Side-chain substitutions in a minibinder against PCu(A)C

The target is the copper chaperone PCu(A)C from Solimonas.

Target sequence: MKIAGHPILSAAALLLASSAAVAAQPASPVVENAWIRMLPGDLPAAGYFDLRNRSDASRKLVSADSPAFMMTMLHQSSEQNGQSQMQHVDDVALPAHGVVHFAPGSYHLMLMQAKNPLTVGEHIPVSLQFSDGSSVKVEFVVRPAGASGP

Starting binder sequence: GTIRVTINARLSADRTRRVVVEYDEDGILRITLDDGNQLVFRIDGDESEVIRYDPDFDPGLFELAERIVEMAKLLNRADFTDFLLILAYHAQ

Backbone model:
């Protein structure tokens, strides 16, 4: 007794592999014009950049780190009664679709105790961490003390 | 405006001097100690000239003063302000 026919069928429908849909990620902040001012001696270096929020949600930059330095800090310059000062800040507000400038007289990264001597033209990885748990890794170019940008 | 930064310079474990650095728009750089003694320089591009030297100015601060003058010759005013603030943080 022979059993004829295998309905194959429709097995073509069974070969449709569903691909996992790629979920849209919120737009990451963009870092532009990132550079490090090298200062003489064992002085901390200063990190500068422009930070753009492409999201409808406001964010805060809450920390920065780099394997090239023992410690990094967020600092803000200010003036009171004709005197310039700077202070550590715990975070930097980044409004929805806003831009924050890390520039002389404003914010900077304080980059302390380089693990190896810095070299002009060197690219240093710096990671920026945000209040929503996201991070951005950026290459900063090392420039001599008299430089005015990357 | 006049750039003004106060530096509490630690010279040794038990010796700290307060230094006020002022740099006006005419290129006059004034370094004043907490006892009133001063060093004053005229900065003109990449050159400097001592225009006042009080003989009792603490010589333990000469290296700090030289670094300040060197950077004043090299940096624009906003960058020099940032340098002074970084120096003030480091020196204390």
């Amino acid at each position: 007794m022979k059993i004829a026919g295998h309905p194959i069928l429709s097995a073509a429908a069974l070969l449709l592999a569903s691909s996992a849909a790629v979920a849209a990620q919120p737009a990451s902040p963009v870092v532009e014009n990132a550079w490090i001012r090298m200062l003489p001696g064992d002085l901390p270096a200063a990190g500068y950049f422009d930070l753009r929020n492409r999201s409808d949600a406001s964010r805060k930059l809450v920390s920065a780190d780099s394997p090239a330095f023992m410690m990094t800090m967020l600092h803000q310059s200010s003036e009171q009664n004709g005197q310039s000062q700077m202070q550590h800040v715990d975070d930097v507000a980044l409004p929805a679709h806003g831009v924050v400038h890390f520039a002389p007289g404003s914010y900077h990264l304080m980059l302390m105790q380089a693990k190896n001597p810095l070299t002009v033209g060197e690219h240093i990885p710096v990671s920026l961490q945000f209040s929503d748990g996201s991070s951005v890794k950026v290459e900063f170019v090392v420039r001599p003390a008299g430089a005015s940008g990357p | 405006g006049t750039i003004r930064v106060t530096i509490n310079a630690r010279l040794s474990a038990d010796r700290t001097r307060r230094v006020v650095v002022e740099y006006d728009e005419d290129g006059i750089l004034r370094i004043t100690l907490d006892d009133g003694n001063q060093l004053v320089f005229r900065i003109d591009g990449d050159e400097s000239e001592v225009i006042r030297y009080d003989p009792d100015f603490d010589p333990g601060l000469f290296e700090l003063a030289e670094r300040i003058v060197e950077m004043a010759k090299l940096l624009n005013r906003a960058d020099f302000t940032d340098f002074l603030l970084i120096l003030a943080y480091h020196a204390q």

All structures and binding outcomes described here are computed, not measured.

What happens when the binder's second helix receives T to Y at position 81? The candidate comes out far behind in the prediction, so the starting design remains the parent, the best design so far. T81 only grazes target S84, and with tyrosine no reliable binding pose emerges. The large ring may not fit at this edge of the interface.

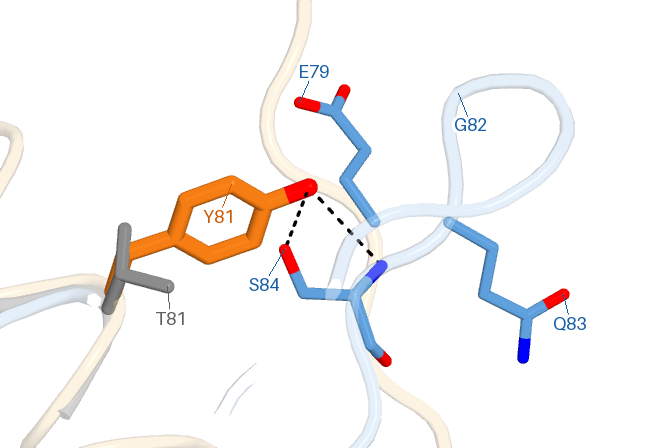
T to Y at position 81, with the old side chain gray, the new one orange, and target E79, G82, Q83 and S84 blue. Dashes in these pictures mark polar contacts in a single prediction; only those that persist from model to model count as bonds in the text.

How does F to H at position 83, in the same helix, fare? It is predicted to diminish binding sharply. F83 rests against target L39 and L43, whereas the histidine candidate cannot be placed with confidence. A polar ring is probably a poor partner for these leucines.

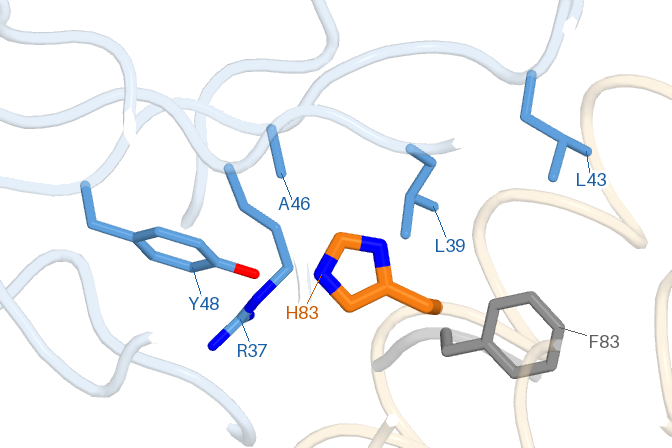
F to H at position 83, with target R37, L39, L43, A46 and Y48.

What about I to A at position 86, a turn further along? This candidate falls far behind in the prediction, with no dependable pose. I86 meets a hydrophobic patch formed by target L39, P44 and M110, which alanine's methyl group is likely too short to fill.

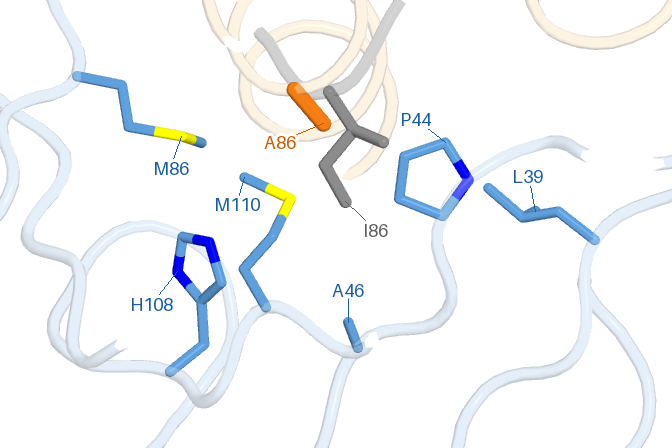
I to A at position 86, with target L39, P44, A46, M86, H108 and M110.

What follows from L to M at position 75, in the loop between the helices? A large boost in binding is predicted, and this candidate becomes the parent. L75 only brushes target R37, A145 and G146, while M75 settles against A145, perhaps helped by its flexible, unbranched chain. Binder D79 also gains a hydrogen bond to target S148. However, binder L74 loses its packing against target A145 and G146, as does F83 against target L43, so the contacts only partly explain the gain.

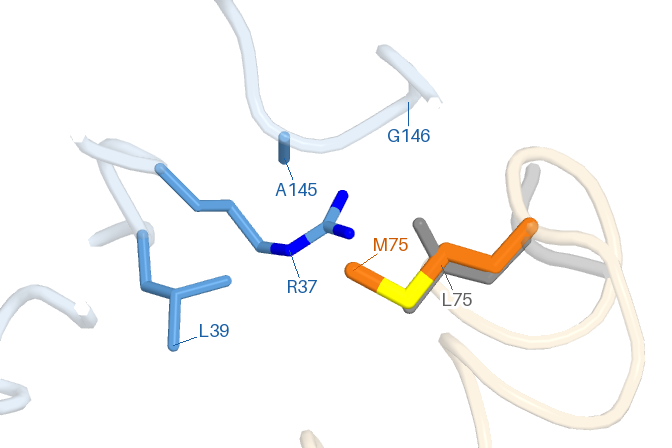
L to M at position 75, with target R37, L39, A145 and G146.

How does the binder respond to N to P at position 76, D to G at position 79 and Y to W at position 89? It comes out ahead in the prediction, and all three substitutions pass into the new parent. In the loop, P76 lies against target G146, where N76 hardly reached target S148. In the second helix, G79 gives up the salt bridge to target R37 and the hydrogen bond to S148. W89 keeps target M86, M110 and M112 and trades H75 for P44. Binder M75 now meets target R37, and F83 regains target L43. A stiffer loop and a broader ring among the methionines could both help, but their effects cannot be separated.

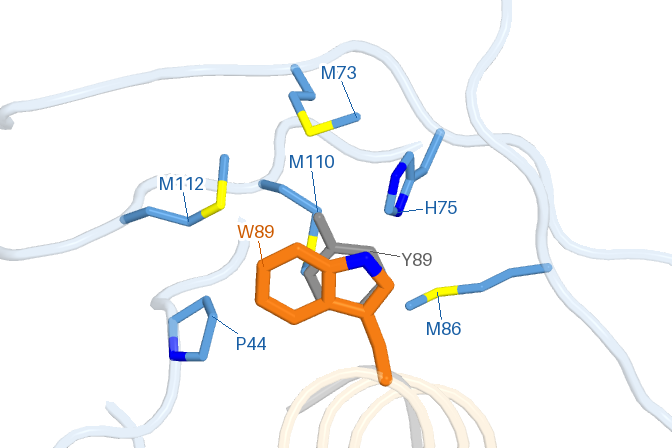
Y to W at position 89, with target P44, M73, H75, M86, M110 and M112.

What comes of R to E at position 67, L to M at position 85 and I to M at position 86? Predicted binding is greatly diminished. Position 67, in the first helix, stays marginal. Binder M85 adds target S77 to S84, Q85 and M86, and binder M86 additionally reaches target A46, M86 and H108, while P76 loses target G146. The mostly broader contacts do not explain the setback.

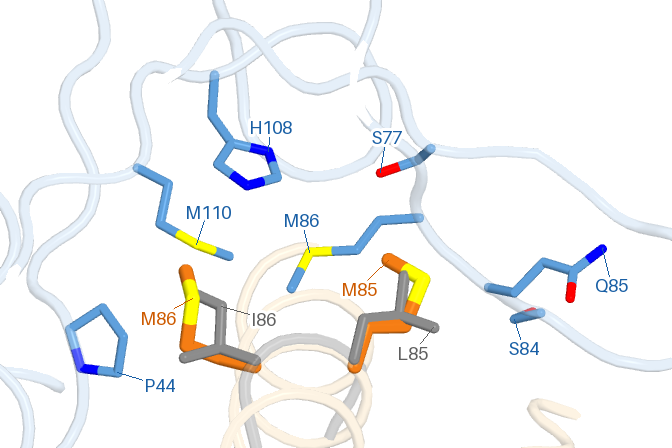
I to M at position 86 and L to M at position 85, with target P44, S77, S84, Q85, M86, H108 and M110.

Where do V to A at position 5, F to M at position 83 and L to P at position 85 leave the design? It lands far behind in the prediction, without a convincing pose. V5, in the first strand, has little target contact, but F83 covers target L39 and L43, and L85 lies along target S84, Q85 and M86. Proline may distort the second helix, though it is not tested alone.

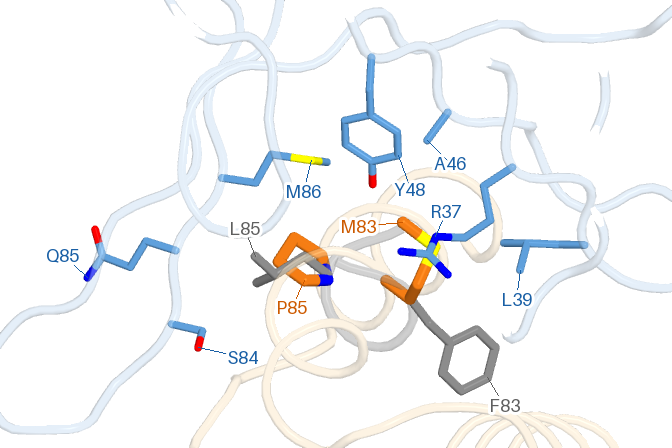
L to P at position 85 and F to M at position 83, with target R37, L39, A46, Y48, S84, Q85 and M86.

What is the effect of M to L at position 75, A to P at position 78 and H to F at position 90? Together they are predicted to diminish binding. L75 still meets target R37 and A145, and P78, like alanine, meets target P104. F90 stays against target D42, L43 and P44 but cannot make histidine's hydrogen bond to D42. That loss may contribute, as may binder P76 leaving target G146.

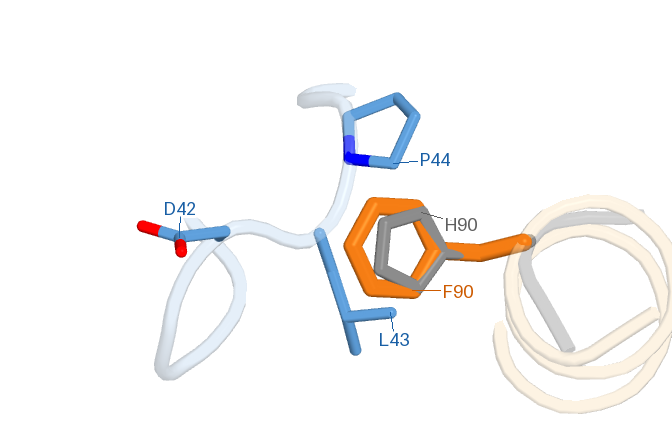
H to F at position 90, with target D42, L43 and P44.

How do I to L at position 51, M to L at position 75 and P to N at position 76 compare with the parent? They come out far behind in the prediction, and the pose is uncertain. I51, in the fifth strand, has no lasting target contact, so disturbing the loop's fit against target R37, A145 and G146 seems the likelier cause.

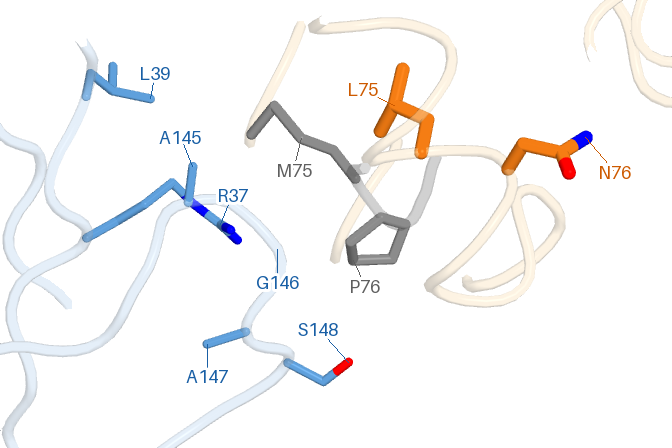
M to L at position 75 and P to N at position 76, laid onto the parent's pose, with target R37, L39 and A145 through S148.

What results from R to S at position 4, R to W at position 67 and L to Y at position 74? Predicted binding is about level, and the parent stays. S4 keeps the first strand's backbone hydrogen bond to target S84 and adds a hydrogen bond to target Q83. W67 covers target P40, G41 and L43, where arginine only skimmed L43. Y74, like leucine, scarcely reaches target G146. The added contacts bring no clear net benefit.

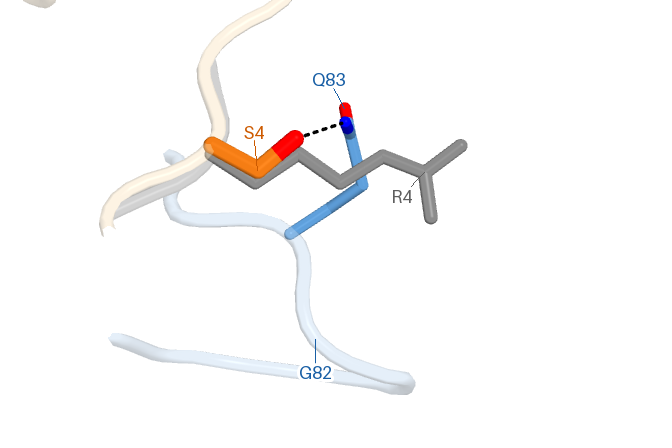
R to S at position 4, with target G82 and Q83.

What does T to I at position 6, in the first strand, do? The prediction hardly moves, and threonine is retained. A hydrogen bond to target Q83 gives way to packing against that residue, while binder D82 gains a hydrogen bond to target S77. These changes may offset each other.

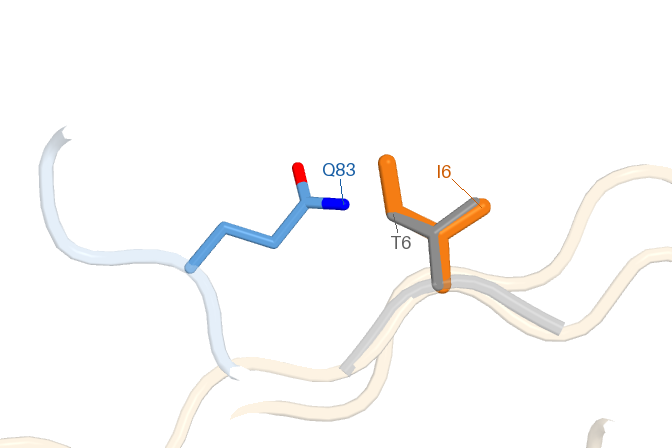
T to I at position 6, with target Q83.

How does I to K at position 86 turn out? It is predicted to diminish binding severely, leaving no trustworthy pose. Lysine would bring a charge to the patch that isoleucine covers, target L39, P44 and M110, where burying it is probably costly.

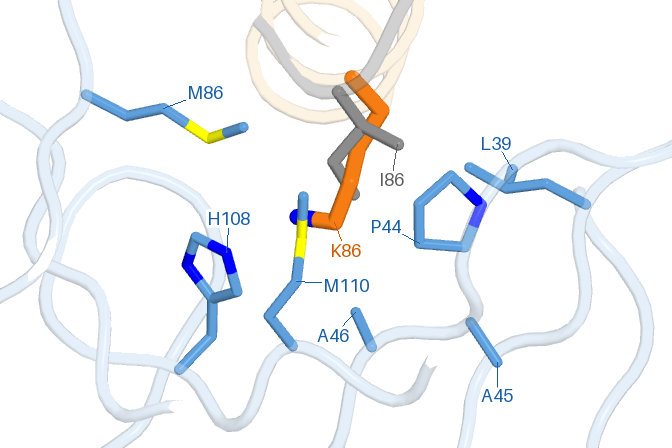
I to K at position 86, with target L39, P44, A45, A46, M86, H108 and M110.

What happens with M to A at position 71, L to A at position 87 and W to F at position 89? The prediction puts this candidate far behind. A71, in the first helix, loses target P40, and A87 retains only a trace of contact with target L43. F89 keeps the target methionines but exchanges P44 for H75, and binder M75 loses target R37. Shrinking these side chains together probably leaves too little hydrophobic surface buried.

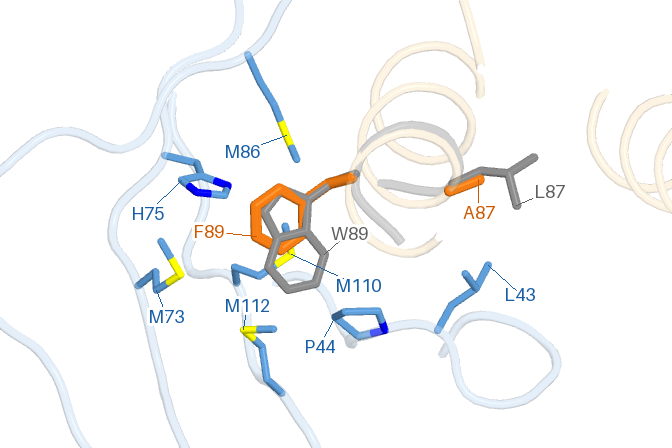
W to F at position 89 and L to A at position 87, with target L43, P44, M73, H75, M86, M110 and M112.

What about M to L at position 75, L to T at position 85 and L to N at position 87? A steep drop in binding is predicted, with no reliable placement. In the parent, M75 meets target R37 and A145, L85 meets target S84 through M86, and L87 meets target L43. Smaller polar residues may serve the two helix sites poorly, though the loop substitution could also contribute.

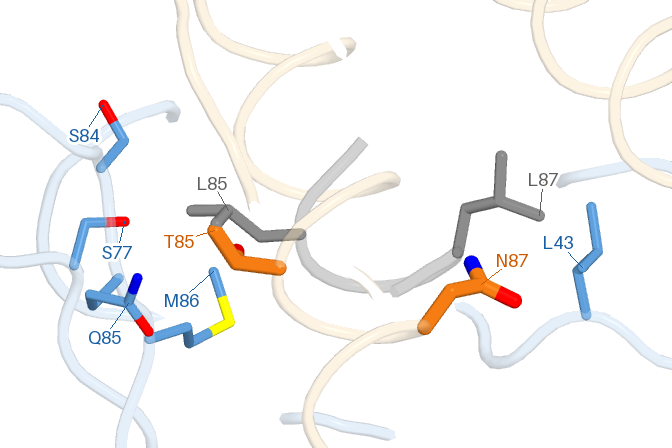
L to T at position 85 and L to N at position 87, with target L43, S77, S84, Q85 and M86.

How do L to I at position 74, M to L at position 75 and P to N at position 76 fare? They finish far behind in the prediction. Position 74 remains peripheral, L75 keeps target A145 but loses R37, and N76 gives up target G146 for a glancing contact with S148. This again suggests that methionine and proline seat the loop better.

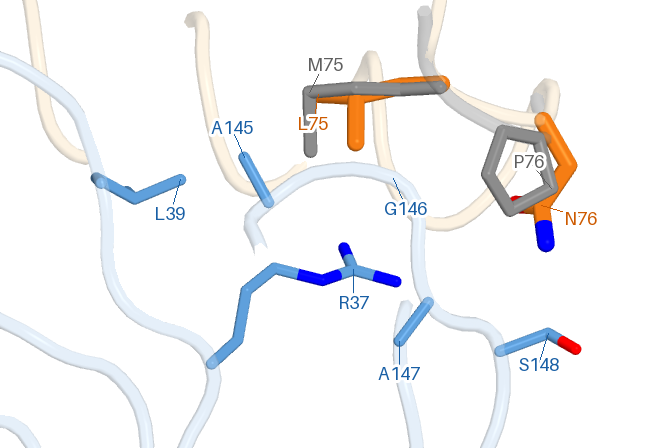
M to L at position 75 and P to N at position 76, with target R37, L39 and A145 through S148.

What follows from R to F at position 67? Predicted binding is essentially unchanged, and arginine stays. The ring lies against target P40 and L43, where arginine only grazed L43. As in the tryptophan candidate, extra packing here seems to add little.

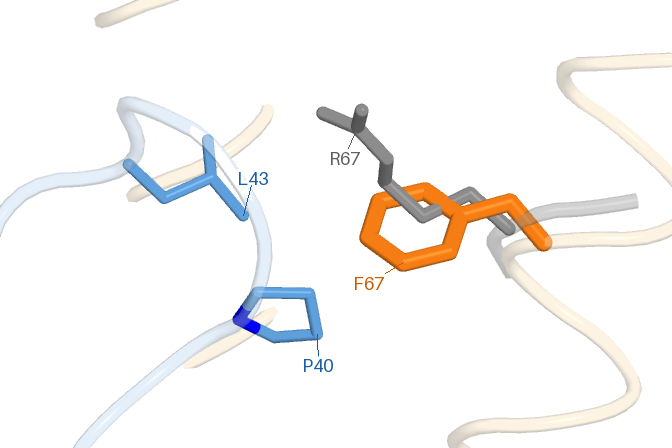
R to F at position 67, with target P40 and L43.

What comes of T to K at position 2, L to F at position 74 and I to Y at position 86? The candidate comes out far behind in the prediction. K2, near the chain's start, remains marginal, while F74 gains packing against target A145 and G146. Y86 keeps isoleucine's partners, adds target A46, M86 and H108, and hydrogen bonds to H108. These gains do not account for the result, though tyrosine may fit the patch awkwardly.

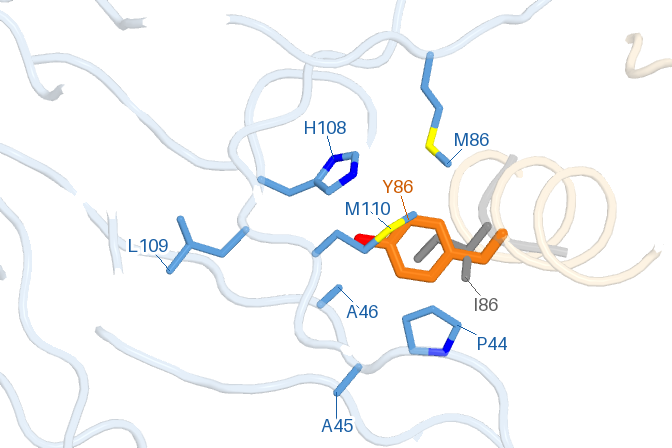
I to Y at position 86, with target P44, A45, A46, M86, H108, L109 and M110.

The best design overall carries L to M at position 75, N to P at position 76, D to G at position 79 and Y to W at position 89. It comes out far ahead of the start in the prediction, with a confidently modelled interface.

Final binder sequence: GTIRVTINARLSADRTRRVVVEYDEDGILRITLDDGNQLVFRIDGDESEVIRYDPDFDPGLFELAERIVEMAKLMPRAGFTDFLLILAWHAQ

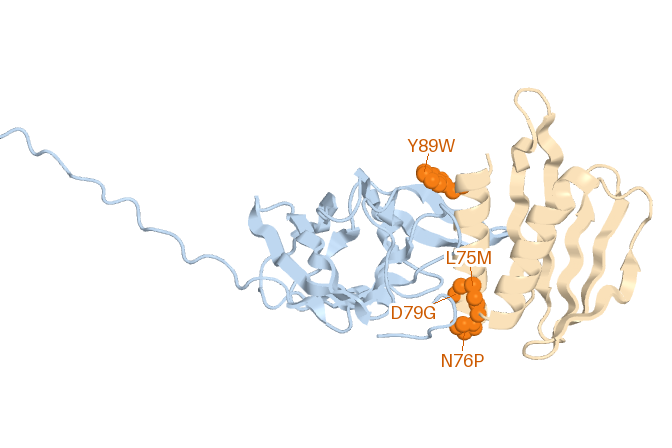
The final complex, with the target pale blue, the binder pale orange and the side chains that differ from the start as orange spheres.

Against this target, the predictions favor a hydrophobic face on the binder's second helix: F83 against target L39 and L43, L85 along target S84 through M86, I86 against target L39, P44 and M110, L87 against target L43, and W89 among the target's methionines. They also favor a flexible methionine at loop position 75, while P76, G79 and W89 are supported only in combinations.

Polar contacts border this face in the model. Binder D82 hydrogen bonds to target Y48 and the G105 backbone, H90 to target D42, and the backbone at position 4 to target S84. Positions 4, 6, 67 and 74 tolerate some variation. The predictions argue against tyrosine at 81, histidine at 83, a tiny or charged residue at 86, and restoring the original loop. Candidates with methionine or tyrosine at 86 also trail, although other substitutions accompany both, so more contact alone is no promise of better predicted binding.